Scientist: The target is the cellobiose-specific IIB component of a PTS system from Bacillaceae.

Target sequence: MKRILLACSAGMSTSMVVSKMKKAAETLGEEYYIYAIPEGAIEEELQAHHDEVVVIMLGPQVRFARRATEKRAAPYGIPVDVMDVRLYGTADGEKLLQKALQLAKQRQ

Starting minibinder: SPSEEEMNEEIVRLEYVYLAIHDAIHELMEENPDRRRELNRLLKRLDEIYMAMVRRIRERYRRQ

Backbone model:
């Protein structure tokens, strides 16, 4: 199953975004494992699941990690983006999913 | 809807304040690596407060 990896700070403030993105994916009839981990856990997650991860979406509170995350993901061809502040704060799952899927398609 | 847009504007304004505080705490963690665990606990509490405030905003607009 393809994975959409969201990353946040040490707290779990992204749970609403995950829920809304799952609902949007269900409505489109698409099967993705959508989940959030702390930013510091990204390297371990890629070591375990890079074959399944198709995109990494960083929360705005961890935007400082964009370049390092891109470097870690580059050997696997996994695109990285920072979620838009407005889309993240309002938990716009449809638009966030669309952005994630656009990036995932660009990976070839 | 007008009330949903108004709610979203309140949430976005709150989010920018949250991000500013989050950035400040992150800077302290970089300057004080020996206090990283303590400052991570502070980030967790900030997230809890932020989520509670967002919930309060959404509840206020739902009652309208």
């Amino acid at each position: 199953m393809k994975r959409i990896l969201l990353a946040c700070s040490a707290g779990m403030s992204t749970s609403m975004v995950v829920s809304k993105m799952k609902k949007a994916a269900e409505t489109l009839g698409e099967e993705y494992y959508i989940y959030a981990i702390p930013e510091g856990a990204i390297e371990e997650e890629l070591q375990a699941h890079h074959d399944e991860v198709v995109v990494i979406m960083l929360g705005p509170q961890v935007r400082f990690a964009r370049r390092a995350t891109e470097k870690r993901a580059a050997p696997y061809g996994i695109p990285v983006d920072v979620m838009d502040v407005r889309l993240y704060g309002t938990a716009d799952g449809e638009k966030l999913l669309q952005k994630a899927l656009q990036l995932a398609k660009q990976r070839q | 809807s007008p009330s949903e847009e108004e709610m979203n504007e309140e949430i976005v304004r709150l989010e920018y304040v949250y991000l500013a505080i989050h950035d400040a705490i992150h800077e302290l963690m970089e300057e004080n690596p020996d206090r990283r665990r303590e400052l991570n606990r502070l980030l967790k509490r900030l997230d809890e407060i932020y989520m509670a405030m967002v919930r309060r905003i959404r509840e206020r607009y739902r009652r309208q």

Colleague: The structures and all effects on binding are computed predictions, not measurements.

Scientist: Does E15Q in the binder weaken binding?

Colleague: Yes, it is predicted to. Like Glu15, the glutamine on helix 1 rests against target Val85 and hydrogen-bonds to the target's Gly89 backbone. Binder Tyr18 loses its packing with target Gln61, but the contacts give no clear cause.

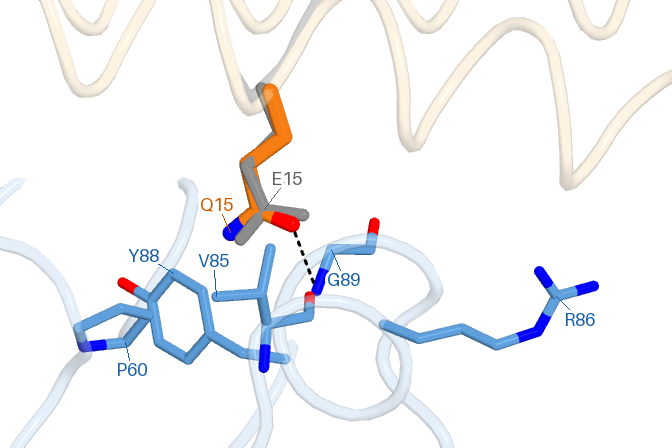
E15Q near target Val85 and Gly89, with the old side chain gray, the new one orange and target residues blue. Only one of the repeated predictions is pictured each time, with dashes for its possible hydrogen bonds; only those that persist from model to model count as bonds in the text.

Scientist: Does the E15V mutant bind less well than the running best, still the starting design?

Colleague: No, it is predicted to bind better, and becomes the running best. Valine keeps the contact with target Val85 and gives up the hydrogen bond. Since glutamine also removes the charge without helping, a small nonpolar side chain probably suits this spot.

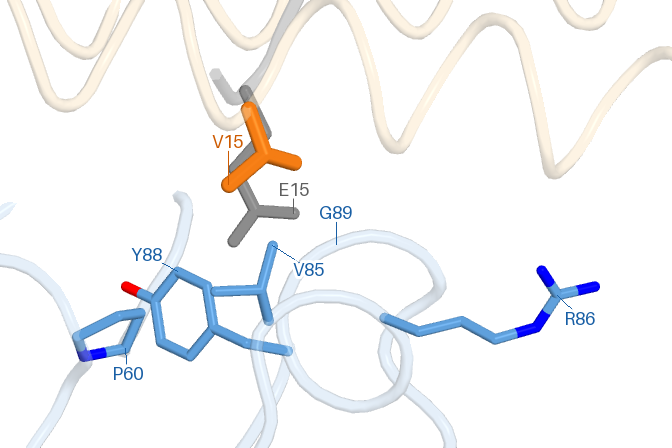
E15V beside target Pro60, Val85 and Gly89.

Scientist: With Val15 carried forward, which direction does binding move with I11Y/Y16D/D47I?

Colleague: Sharply downward in the prediction, with no reliable placement of the binder. Beforehand, binder Ile11 and Tyr16 touch target Gly89 and Val85 respectively, while Asp47 on helix 2 hydrogen-bonds to target Ser13 and the backbone of Met12 and Ser13. Isoleucine's side chain cannot do that, though any of the three mutations may contribute.

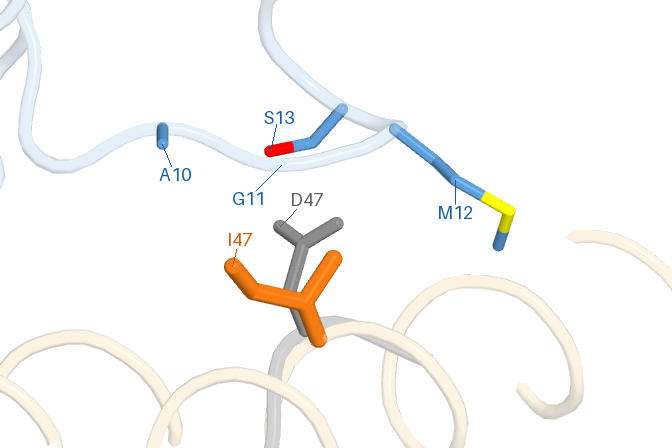
D47I overlaid on the earlier pose, near target Gly11, Met12 and Ser13.

Scientist: Does R55Q weaken binding?

Colleague: No, predicted binding looks unaffected. Neither side chain at this helix 2 position holds a lasting contact with the target. Binder His22 gains a hydrogen bond to the target's Gln61 backbone, but the mutation is not kept.

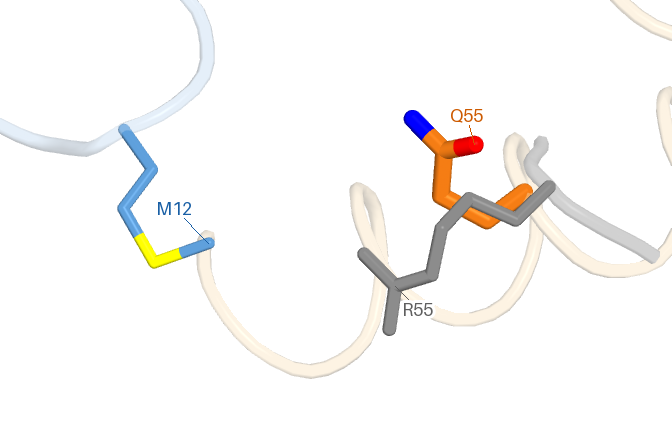
R55Q with target Met12.

Scientist: Does the N8W/D47Y/R58Y mutant bind less well than the running best?

Colleague: Yes, far less well by prediction, and its docking is uncertain. Bulky rings replace binder Asn8, which touches target Thr90, Arg58, which hydrogen-bonds to that threonine's backbone, and Asp47. Lost hydrogen bonds or crowding could explain it, but the mutations cannot be judged separately.

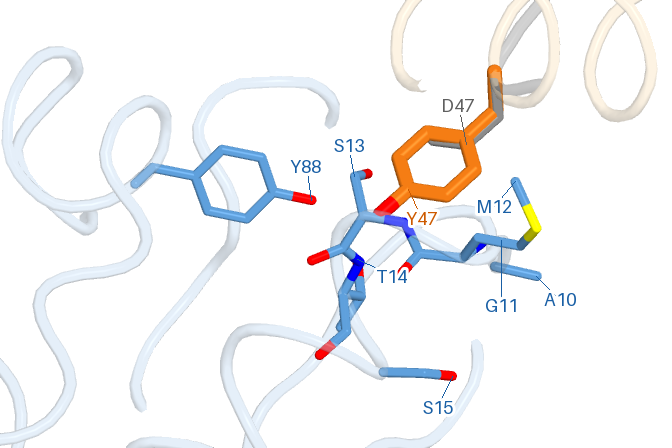
D47Y overlaid on the earlier pose, near target Ala10 through Ser15.

Scientist: Which way does binding move with R58F?

Colleague: Downward, as modelled. The ring on helix 2 lies against target Met16, but arginine's hydrogen bond to the target's Thr90 backbone disappears. Added packing, here and along helix 1, apparently fails to compensate.

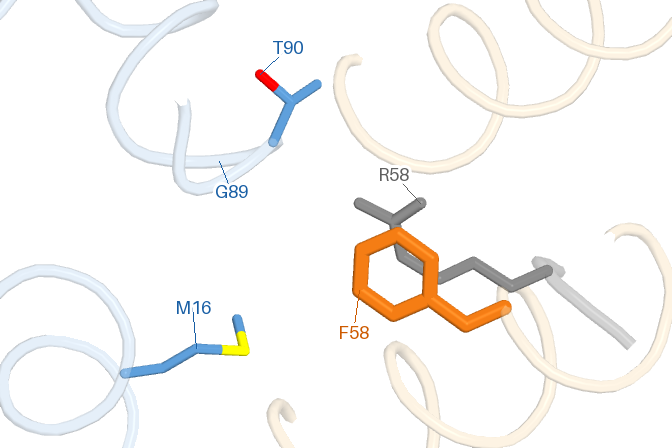
R58F among target Met16, Gly89 and Thr90.

Scientist: Does E48L weaken binding?

Colleague: No, computed binding is about the same, so Glu48 stays. Both side chains only graze target Met12 from helix 2, which probably leaves leucine little surface to bury.

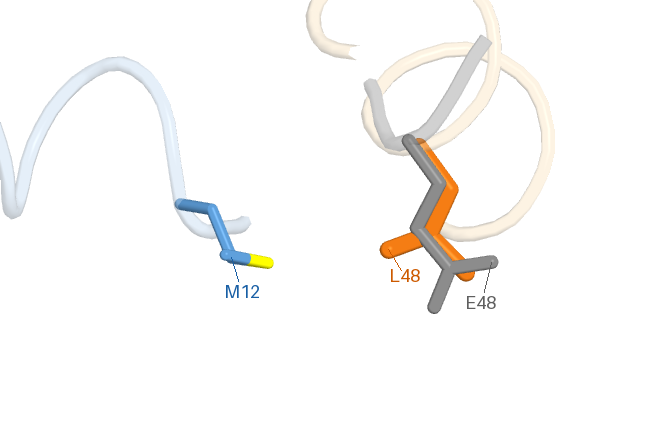
E48L beside target Met12.

Scientist: Does the Y18K/L19F/R58K mutant bind less well than the running best?

Colleague: Yes, it is expected to. Binder Lys18 hydrogen-bonds to target Ser13, which tyrosine only brushed, and Phe19 extends leucine's contacts with target Pro60 and Gln61 to Val85 and Tyr88. However, binder Lys58 loses the bond to target Thr90, and packing shifts at binder Ile11 and Val15. Positive charge alone may not replace arginine's longer reach, though this mutant doesn't isolate that.

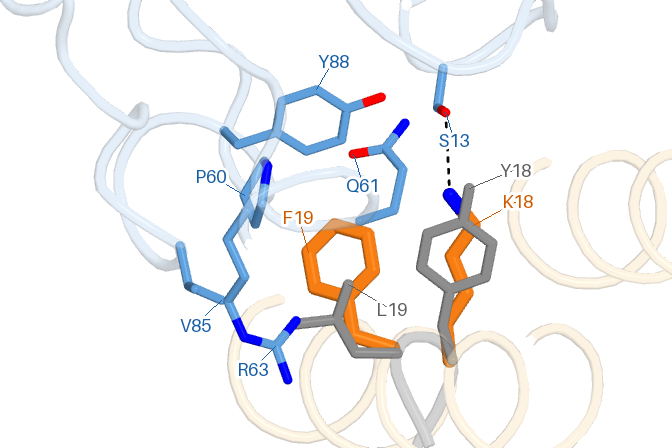
L19F and Y18K with target Ser13, Pro60, Gln61, Val85 and Tyr88.

Scientist: Which direction does binding move with E5D/H26F/R58N?

Colleague: Downward, in the prediction. Binder Phe26 meets target Phe64 as histidine did, and Asp5 gives up only a glancing touch on target Arg86. Binder Asn58 no longer reaches target Thr90, the likeliest cause given the other replacements of Arg58.

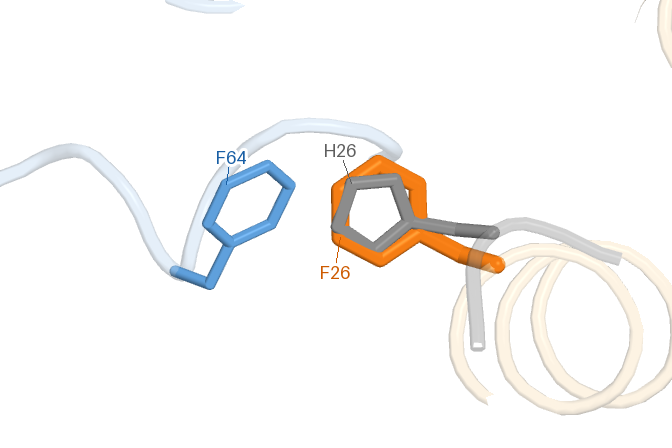
H26F beside target Phe64.

Scientist: Does E5D/E9Y/L19Y weaken binding?

Colleague: Yes, the predicted loss is large, and no dependable complex emerges. Binder Glu5 and Glu9 only skim target Arg86, whereas Leu19 sits against target Pro60 and Gln61. A larger, more polar tyrosine may fit poorly there, but that is an inference.

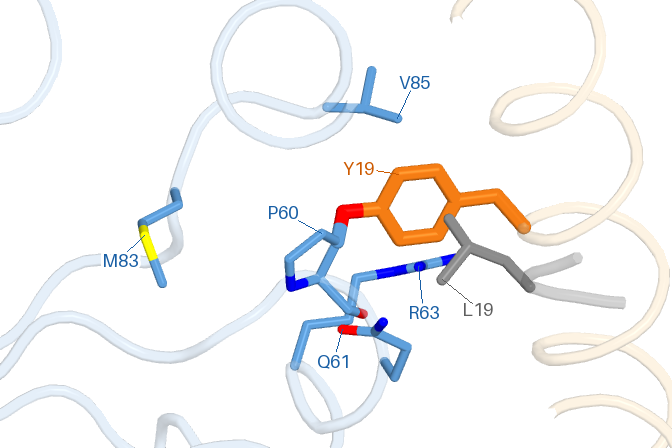
L19Y near target Pro60, Gln61, Arg63 and Val85.

Scientist: Does the L19W/D47F/M51I mutant bind less well than the running best?

Colleague: Yes, far less well as computed, with its position on the target unresolved. It enlarges binder Leu19, removes Asp47's hydrogen-bonding group and replaces the flexible Met51 that lies over target Met12 and Ser13. Each could disturb the fit.

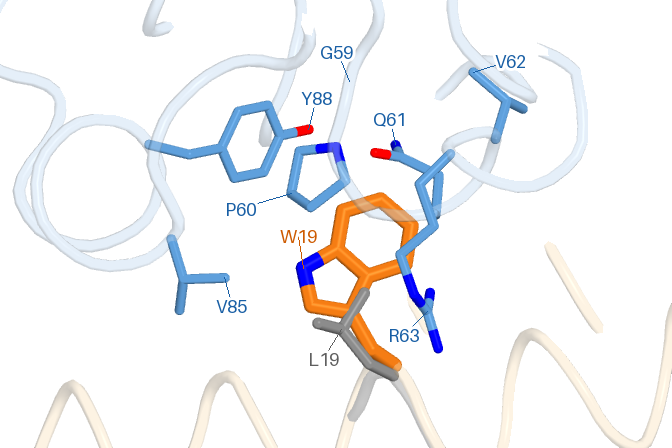
L19W overlaid on the earlier pose, near target Pro60, Gln61 and Tyr88.

Scientist: Where does binding go with V12P/Y16F/L19F?

Colleague: Steeply downward in the prediction, leaving no trustworthy contacts to read. The original helix 1 residues cover target Arg86, Val85, Pro60 and Gln61. Proline lacks the backbone hydrogen a helix needs, so V12P is a plausible culprit, though it isn't tested alone.

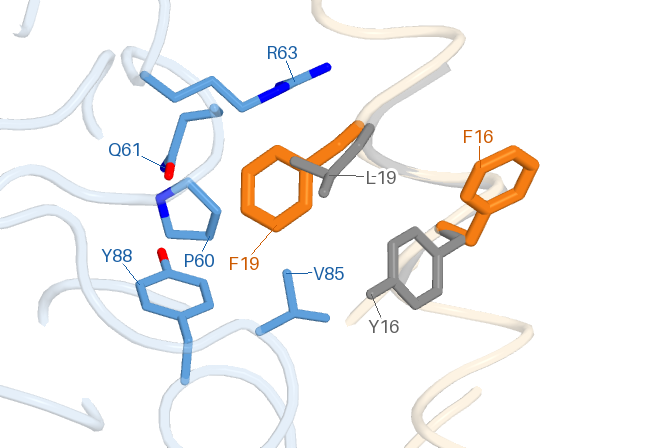
L19F and Y16F overlaid on the earlier pose, near target Pro60, Gln61 and Val85.

Scientist: Does E48R weaken binding?

Colleague: No, modelled binding looks unchanged, and the running best stands. The faint touch on target Met12 goes. With acidic, nonpolar and basic side chains faring alike, binder position 48 seems peripheral.

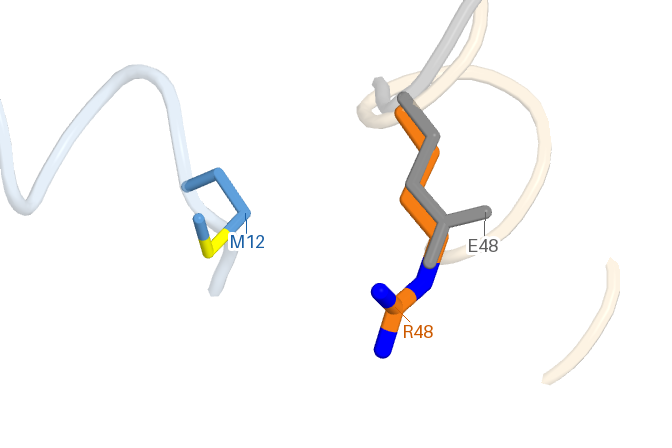
E48R with target Met12.

Scientist: Does the D47E/E48A/Y50S mutant bind less well than the running best?

Colleague: Yes, less well by prediction. Binder Glu47 keeps the charge but loses the hydrogen bonds to target Met12 and Ser13, suggesting that aspartate's shorter length matters. Binder Ser50 also loses tyrosine's packing against target Ser13, so the cost may be shared.

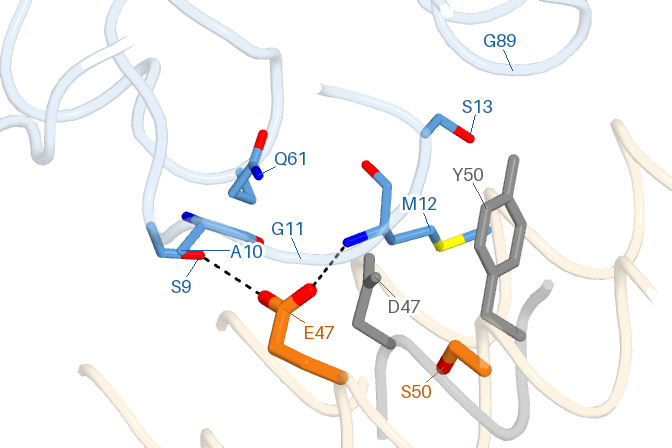
D47E and Y50S near target Ser9 through Ser13 and Gln61.

Scientist: Which direction does binding move with V12A?

Colleague: Downward, as computed. Binder Ala12 still touches target Arg86, and other helix 1 residues even gain contacts, so the contacts don't explain the drop. Valine may simply bury more surface.

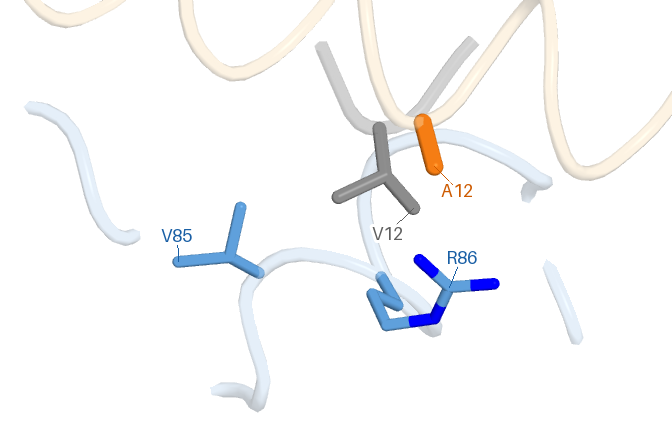
V12A beside target Val85 and Arg86.

Scientist: Does I11L/I49A/R55Q weaken binding?

Colleague: No, it is predicted to strengthen it, and all three mutations are kept. Binder Leu11 rests on target Thr90, where isoleucine met Gly89. Binder Val15 shifts from target Val85 to Gly89, Leu19 picks up target Val85, and Tyr18 hydrogen-bonds to target Gln61. Binder positions 49 and 55 make no stable contact before or after, and R55Q alone looks neutral. That points toward I11L, although I49A could act indirectly.

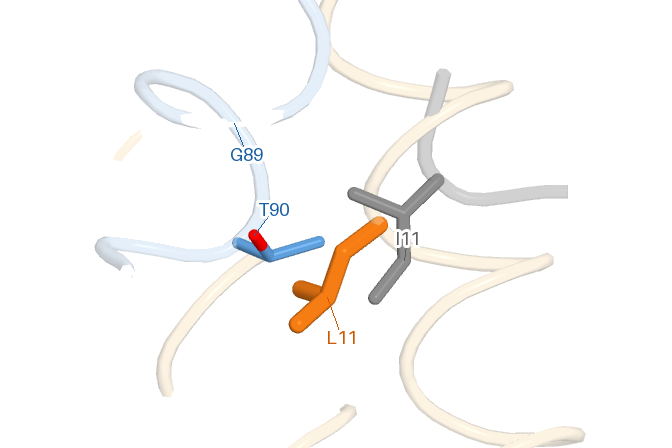
I11L beside target Gly89 and Thr90.

Scientist: Which design is best overall?

Colleague: The one carrying I11L/E15V/I49A/R55Q, with a confidently modelled interface and far better predicted binding than the start.

Final sequence: SPSEEEMNEELVRLVYVYLAIHDAIHELMEENPDRRRELNRLLKRLDEAYMAMVQRIRERYRRQ

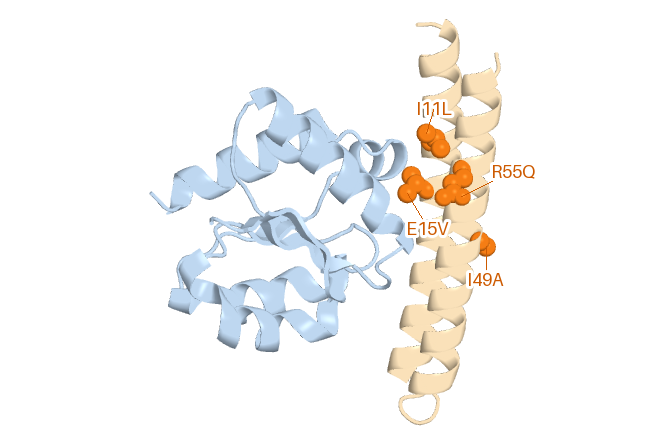
The final complex, with the target pale blue, the binder pale orange and the side chains changed by I11L/E15V/I49A/R55Q as orange spheres.

Scientist: What does this target want from a binder?

Colleague: The predictions favor moderately sized nonpolar side chains along helix 1, facing target Pro60 and the stretch from Val85 to Thr90. Single mutations support valine at binder positions 12 and 15, while the case for leucine at 11 and 19 rests on combined mutations.

On helix 2, they favor precise polar contacts: Asp47 for target Ser13 and its backbone, and Arg58 for the target's Thr90 backbone. Every mutant replacing either fares worse, though only Arg58 is changed alone. Binder Tyr50 and Met51 add packing around target Ser13. Binder His22 hydrogen-bonds to target Ser9, and binder Asp23 forms a salt bridge with target Arg63, but neither is tested.

The predictions argue against glutamate or glutamine at binder position 15 and alanine at 12, and more tentatively against aromatic rings at 19 and proline within helix 1. Changing only peripheral positions such as 48 or 55 is expected to achieve little.